# Mutating a minibinder against LivF

The surface of LivF that this binder covered was a patch of helices and loops, with aromatic and aliphatic side chains set among charged ones. LivF is the ATP-binding protein of a high-affinity branched-chain amino acid transporter in Pseudomonadota. All structures and binding outcomes here were predicted by a model, and none was measured in an assay.

Target sequence: MILQASKLVAYIEGAKVLREVDLDIRAGETVALIGRNGAGKTSLLRGIMGTLPLAQGSLLYQGQSLAAREAHARAGLGIGFAPEERRLIGKFTVIENMMVPAWACKLSAQQIRERLDLIYSVAPELEQLNHRLGGLLSGGQQKMVALGRALMAGENLVLLDEPFQGLAPALALRYADSLKTLRARKPDLAVLITESNPKLLQPMADRIVTIERGEIISEESSQ

Starting binder, 64 residues: QSSEERKARERERIEEQLLRQKERFKRFERQLKTADPPDKKELEREERKALKKMLKLVFEFITA

The two are predicted to dock like this:
């Protein structure tokens, strides 16, 4: 198991947003977490990243409790994150945005080269954009850089929060194709992807997990 | 102010702080290249502080 979440409970402003959520993720597994906006998808990702305190339950990463670690220290554990909104630091260049997790993880020069090779194989267009400010990119370009930033951090687990949201159909298919390339190039990397619409994820996910009102209501093997 | 305007203003504030901490981090990094051993420990400590603060702000920015 790369990630084991057991009976997670969390509150935002007094409202219970996670209601005893159970979720496990195996190495190399792609899991789609499907639900409407407000169902608990982003709250679960924030609980994993440590920016939403968990009131109850346990959260293990590679067998170690994440509760014992501060949020910024969790970035150094090799968990990549691509949020739905506020994808890039606008005043940082593209390469600076991707380098933030490299600084956090204290990656060696060799590790950085290897991760950039992976990033550019998944999203070749990013290499031309490196010196552009993140704020000057199109929304689709920003999403691709956010994926690259997540891959710079992501040694064993990457969290993608609604990555297709707001993309034109051609760009959403491009992004989905990039995820297929990622899986081929890094088969041991676990990926948790949230979406409202399962359509693009069904053919690529190993499991479809449905969340509603802070509860897991179903789980299906896609294979 | 609406909830969305407050969130946008908060993210903008965090982004300004991020730029300042990146500049500080890079400044200390440059200074370390030419630092003599007695000064090096303090510069490394300040670099780590700037990096730690920047990383906390990144998480606030990304997850806000």
């Amino acid at each position: 198991m790369i990630l084991q979440a057991s009976k997670l409970v969390a509150y935002i402003e007094g409202a219970k947003v996670l209601r005893e959520v159970d979720l496990d993720i195996r190495a190399g597994e792609t899991v789609a977490l499907i639900g409407r906006n407000g169902a608990g998808k982003t709250s679960l990702l924030r609980g994993i990243m440590g920016t939403l305190p968990l009131a109850q339950g346990s959260l293990l990463y590679q067998g170690q409790s994440l509760a014992a670690r501060e949020a910024h220290a969790r970035a150094g554990l090799g968990i990549g994150f691509a949020p739905e909104e506020r994808r890039l630091i606008g005043k940082f260049t593209v390469i600076e945005n991707m380098m933030v997790p490299a600084w956090a993880c204290k990656l060696s020069a060799q590790q950085i080269r290897e991760r950039l090779d992976l990033i550019y194989s998944v999203a070749p267009e990013l290499e031309q954009l490196n010196h552009r400010l993140g704020g000057l990119l199109s929304g689709g370009q920003q999403k691709m850089v956010a994926l690259g930033r997540a891959l710079m951090a992501g040694e064993n687990l990457v969290l993608l929060d609604e990555p297709f949201q707001g993309l034109a159909p051609a760009l959403a298919l491009r992004y989905a194709d990039s995820l297929k390339t990622l899986r081929a190039r890094k088969p041991d990397l676990a990926v948790l992807i949230t979406e409202s619409n399962p359509k693009l994820l069904q053919p690529m996910a190993d499991r479809i997990v449905t969340i509603e009102r802070g509860e897991i209501i179903s789980e299906e093997s896609s294979q | 102010q609406s909830s969305e305007e407050r969130k946008a203003r908060e993210r903008e504030r965090i982004e300004e702080q991020l730029l300042r901490q990146k500049e500080r981090f890079k400044r200390f990094e440059r200074q370390l290249k030419t630092a003599d051993p007695p000064d090096k420990k303090e510069l490394e400590r300040e670099e780590r502080k700037a990096l730690k603060k920047m990383l906390k702000l990144v998480f606030e920015f990304i997850t806000a």

The binder met the target with two helices. The first lay against target residues I89 to F92, E96 and W103. The second shared part of that surface and extended to target T51, A71 and H72. Each trial made one mutation in the parent sequence, meaning the best design so far, and was compared with it.

## Trial 1: K to E at position 26

K to E at position 26 produced predicted binding equivalent to that of the parent sequence, and was not kept. In the binder's first helix, K26 had formed a salt bridge with target E96 and rested on target W103. The glutamate instead put a negative charge near E96. That this reversal was tolerated suggests the salt bridge contributed little.

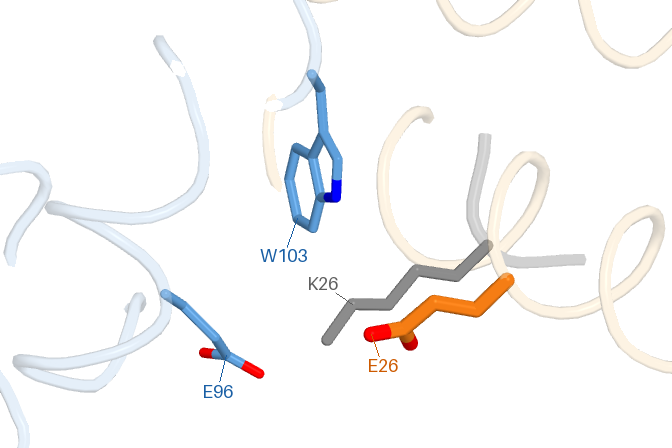
K to E at binder position 26, with the old side chain in gray, the new one in orange, and target E96 and W103 in blue. In every panel, a dashed line is a polar contact in that particular model; the description keeps to bonds found in a majority of the models.

## Trial 2: F to M at position 25

Swapping F to M at position 25 gave a weaker predicted binder, which was discarded. The first-helix phenylalanine had lain against target W103, whereas methionine found no stable partner. Binder K26 also left W103, although binder A64 gained a backbone hydrogen bond to target R87. A flat ring probably suited the tryptophan better than a flexible chain did.

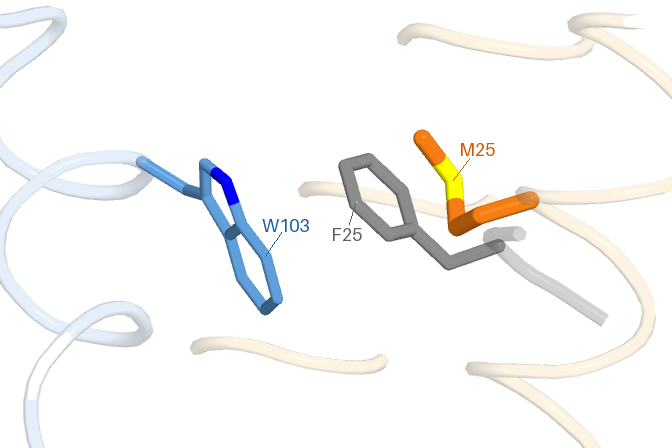
F to M at binder position 25, beside target W103.

## Trial 3: E to V at position 15

Next to the parent sequence, the variant with E to V at position 15 was predicted to bind far worse, and was dropped. In the first helix, E15 had hydrogen-bonded to the backbone of target G90 and leaned on target K91. Valine touched target I89 and K91 but could not make that bond, and binder K26 lost touch with target W103. Whether these changes caused so large a decline was unclear.

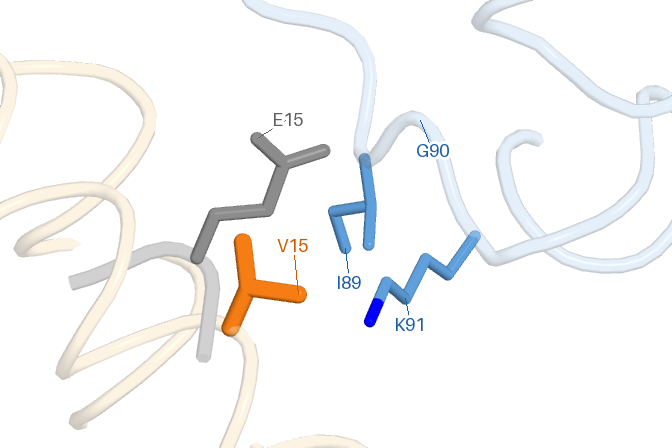
E to V at binder position 15, with target I89, G90 and K91.

## Trial 4: F to L at position 61

F to L at position 61 enhanced predicted binding, and this variant became the parent sequence. In the second helix, F61 had rested against target L88 and I89. Leucine kept the I89 contact and made a backbone hydrogen bond to target R87, while binder V58 came away from target V100. The smaller side chain may have let the helix settle closer to this loop.

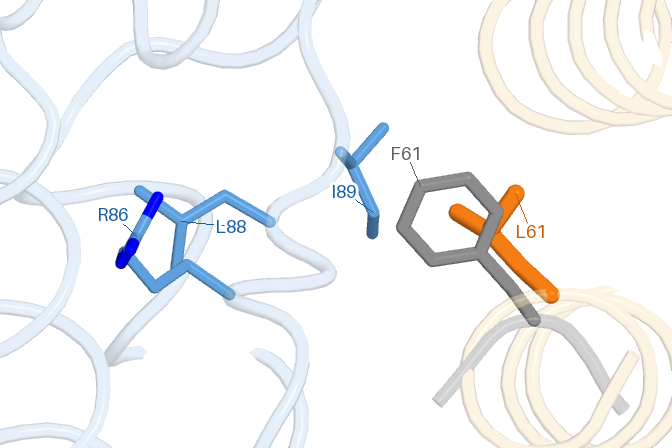
F to L at binder position 61, with target R86, L88 and I89.

## Trial 5: F to H at position 59

With F to H at position 59, the binder was expected to bind less tightly, so phenylalanine stayed. Its ring, on the second helix, had contacted target T51, A71, H72 and A75. Histidine touched target M49, A71 and H72 and hydrogen-bonded to the M49 and A71 backbones. Elsewhere, binder R11 gained a salt bridge to target E85, and binder E15 lost its hold on target K91. The new polar bonds may not have repaid the cost of taking histidine out of water.

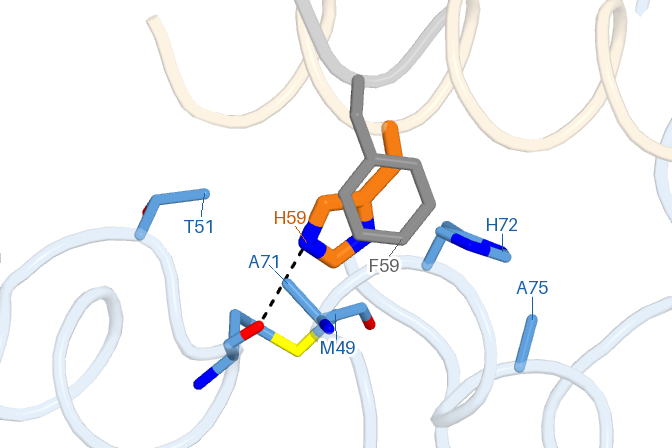
F to H at binder position 59, with target M49, T51, A71, H72 and A75.

## Trial 6: I to L at position 62

I to L at position 62 left predicted binding about level with the parent sequence and was not adopted. Near the end of the second helix, I62 had only grazed target F81 and R87. Leucine lay against R87 and made a backbone hydrogen bond to it, while binder K26 parted from target W103. The closer local contact brought no net benefit.

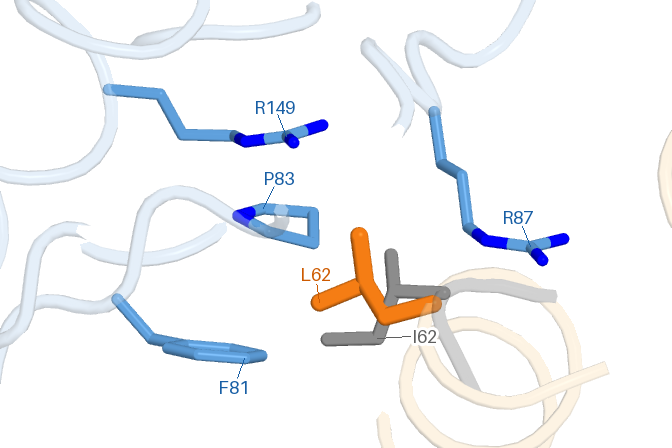
I to L at binder position 62, with target F81, P83, R87 and R149.

## Trial 7: L to M at position 55

After a swap of L to M at position 55, the binder was predicted to bind much like the parent sequence, which was retained. The second-helix leucine had touched target A75 and A104, and methionine touched target V100 and A104. These small nonpolar residues apparently accepted either greasy side chain, the two being similar in size.

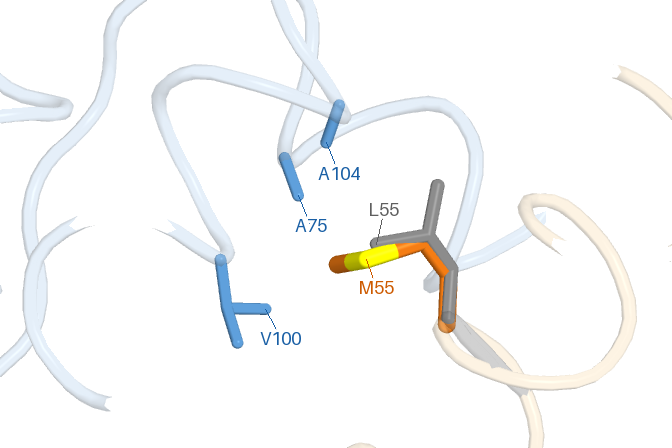
L to M at binder position 55, with target A75, V100 and A104.

## Trial 8: K to R at position 56

The variant with K to R at position 56 bound about as well as the parent sequence in the prediction, and was not carried forward. From the second helix, both lysine and arginine lay against target H72. The mutation preserved a long side chain and a positive charge, which probably explains why so little changed.

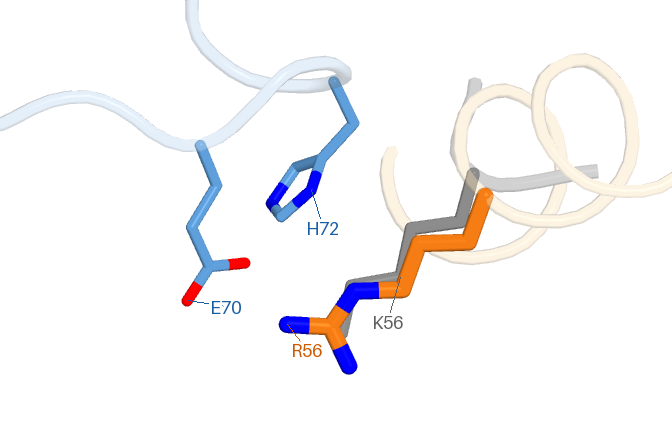
K to R at binder position 56, near target E70 and H72.

## Trial 9: L to A at position 51

Predicted binding was improved by L to A at position 51, which joined L61 in the parent sequence. Alanine still touched target W103 from the second helix, as leucine had. Along that helix, binder R48, L55 and V58 gained contacts with target K106, V100 and I89, respectively. Binder E15 left target K91, and binder F59 left target T51. Removing bulk beside the tryptophan plausibly let the helix seat itself better.

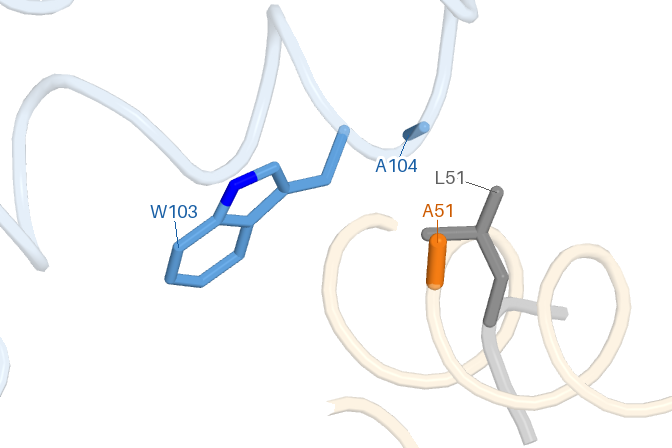
L to A at binder position 51, with target W103 and A104.

## Trial 10: L to I at position 18

With L to I at position 18, binding was expected to be much looser, and the mutation was rejected. Both side chains reached target I89 and F92 from the first helix, but their neighbors shifted. Binder E15 lost its hydrogen bond to target G90, and binder K22 moved its packing from target E96 to W103. A new salt bridge between binder E47 and target K106 did not compensate. Isoleucine branches closer to the backbone, which may have disturbed the helix's fit.

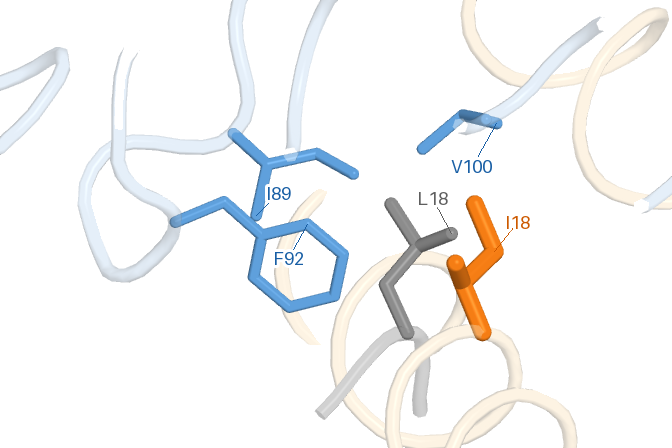
L to I at binder position 18, with target I89, F92 and V100.

## Trial 11: E to I at position 15

E to I at position 15 produced roughly the same predicted binding as the parent sequence and was not kept. Binder E15 had touched target I89 and hydrogen-bonded to the target G90 backbone, while isoleucine made no lasting contact. The bond therefore seemed dispensable here, making its loss a doubtful explanation for valine's result. The contacts did not explain why these similar residues fared so differently, though their parent sequences differed.

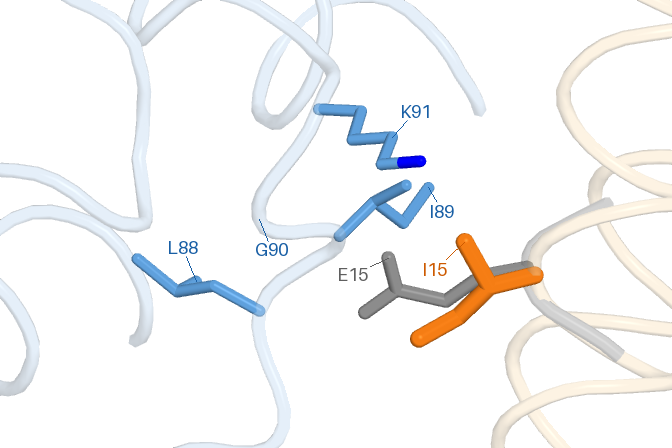
E to I at binder position 15, with target L88, I89, G90 and K91.

## Trial 12: E to Q at position 47

Swapping E to Q at position 47 yielded a stronger predicted binder, which became the parent sequence. Neither side chain at this second-helix position contacted the target consistently, although binder A51 now reached target A104. Removing a negative charge might have subtly adjusted the helix, but the contacts offered no clear explanation.

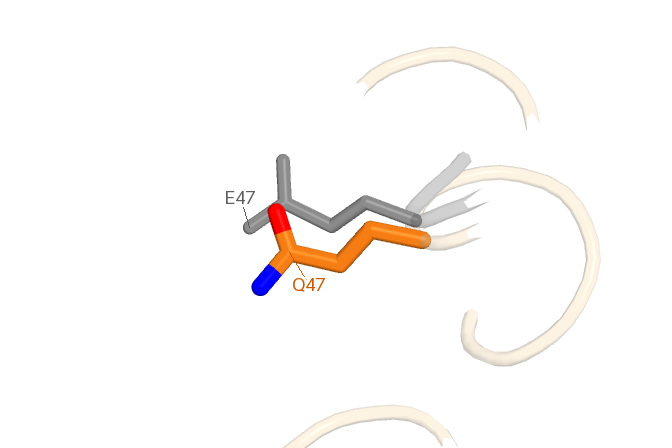
E to Q at binder position 47, with no target residue close enough to be drawn.

## Trial 13: E to K at position 15

Next to the parent sequence, the variant with E to K at position 15 was predicted to bind worse, and was set aside. Lysine gave up the glutamate's contacts with target I89 and G90 and only brushed target L88. Binder V58 and L61 also left I89, shifting toward target R149 and R87. This wider retreat from I89 may have mattered more than the lost hydrogen bond.

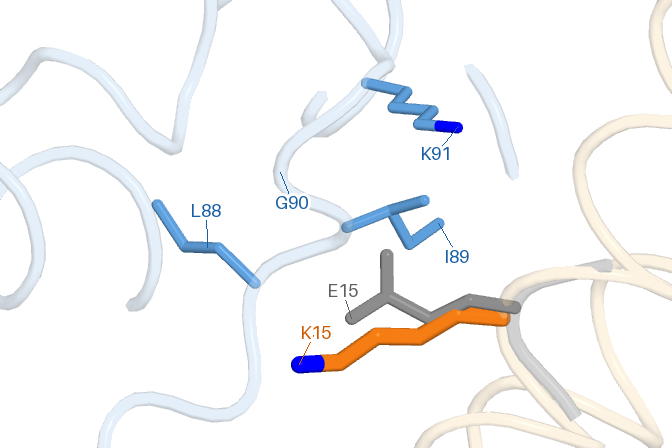
E to K at binder position 15, with target L88, I89, G90 and K91.

## Trial 14: F to H at position 59

F to H at position 59, now made in the updated parent sequence, diminished predicted binding and was not retained. Binder F59 had contacted target M49, A71 and H72. Histidine again hydrogen-bonded to the M49 and A71 backbones, but lost H72. Binder L55 left H72 too, binder L61 left target I89, and binder E15 lost its bond to target G90. In both backgrounds, the site appeared to prefer the nonpolar ring.

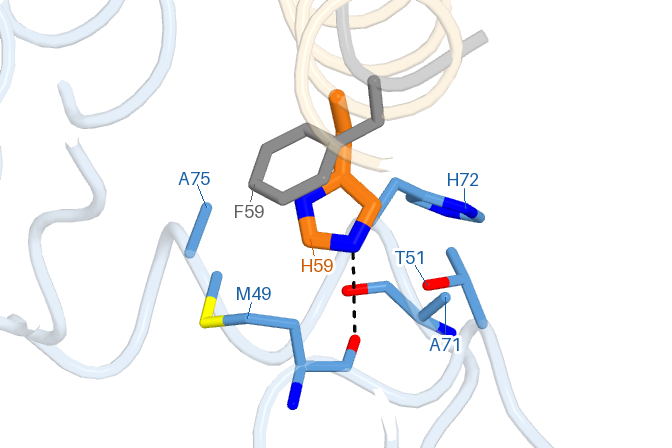
F to H at binder position 59, with target M49, T51, A71, H72 and A75.

## Trial 15: L to A at position 55

With L to A at position 55, the binder was expected to bind far less tightly, so leucine remained. It had spanned target H72, V100 and A104, whereas alanine scarcely reached the latter two. Binder A51 lost target A104, and binder V58 traded target I89 for V100. Since methionine had been tolerated, this position probably needed enough nonpolar bulk to fill the space.

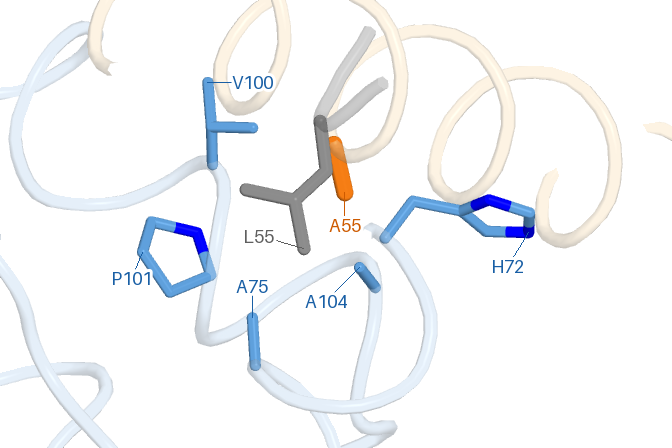
L to A at binder position 55, with target H72, A75, V100, P101 and A104.

## Trial 16: E to P at position 15

E to P at position 15 produced much looser predicted binding than the parent sequence and was discarded. Proline kept neither of the glutamate's contacts, with target I89 and G90, and binder L61 also lost I89. Isoleucine had given up those same position 15 contacts harmlessly, so the likelier cause was distortion of the first helix. Proline lacks the backbone amide hydrogen that helical hydrogen bonding requires.

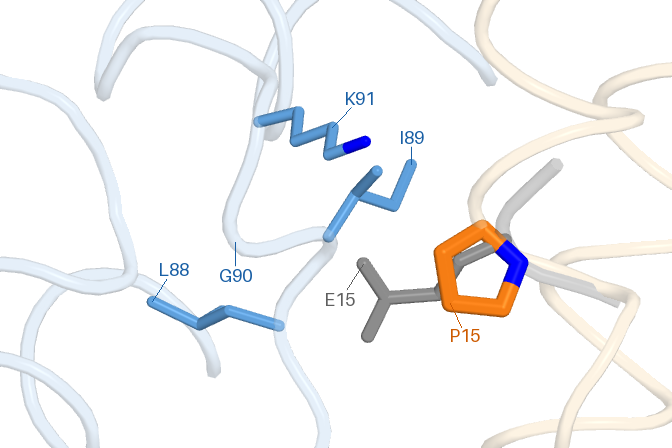
E to P at binder position 15, with target L88, I89, G90 and K91.

## Trial 17: M to R at position 54

A swap of M to R at position 54 left a far weaker predicted binder, which was not kept. From the second helix, methionine had nestled against target F92 and W103. With arginine, the binder could not be placed reliably on the target, so its contacts were unknown. Burying a charge in this hydrophobic patch was probably costly.

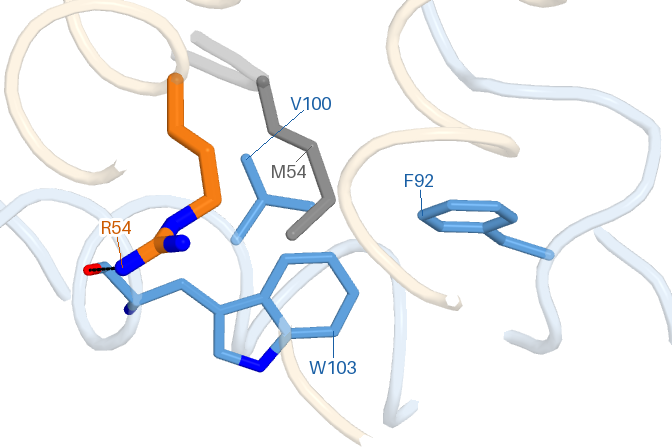
M to R at binder position 54, with target F92, V100 and W103.

## Trial 18: I to L at position 62

Next to the current parent sequence, the variant with I to L at position 62 was predicted to bind worse, and isoleucine stayed. Both residues touched target F81, P83 and R87 and made a backbone hydrogen bond to R87, so the contacts did not account for the difference. The same mutation had been neutral when I62 hardly reached the target. Side-chain shape may have mattered more once this position was engaged.

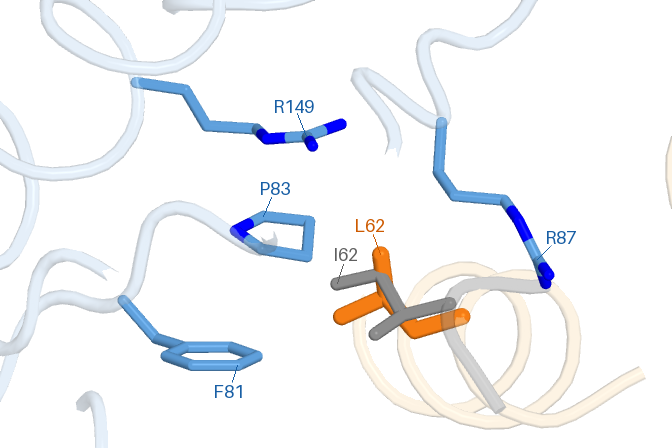
I to L at binder position 62, with target F81, P83, R87 and R149.

## The resulting design

The best design carried F to L at position 61, L to A at position 51 and E to Q at position 47. It was predicted to bind far better than the starting binder, and its interface was modelled with confidence.

Final binder: QSSEERKARERERIEEQLLRQKERFKRFERQLKTADPPDKKELEREQRKAAKKMLKLVFELITA

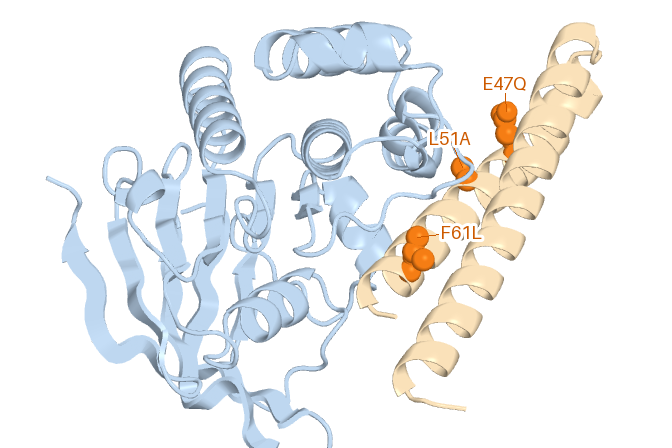
The final complex, with the target in pale blue, the binder in pale orange and the side chains that differ from the start as orange spheres.

## What LivF wants from a binder

The predictions favored a largely nonpolar interface around target I89, F92 and W103. On the binder, this meant leucine at position 18, an aromatic ring at 25 and methionine at 54. Position 55 needed a sizable hydrophobic residue, leucine or methionine, against target A104 and its neighbors. Phenylalanine was favored at 59, facing target M49, A71 and H72, and isoleucine at 62, facing target F81, P83 and R87.

Smaller side chains were favored at two binder positions, alanine at 51 and leucine at 61, and glutamine was preferred to glutamate at 47 for reasons that remained unclear. Binder position 26 tolerated a charge reversal, 56 accepted lysine or arginine, and 15 accepted glutamate or isoleucine.

The predictions argued against arginine at binder position 54, alanine at 55, isoleucine at 18, methionine at 25, histidine at 59, and proline, valine or lysine at 15. Overall, they appeared to reward well-fitted hydrophobic side chains more reliably than added hydrogen bonds or salt bridges.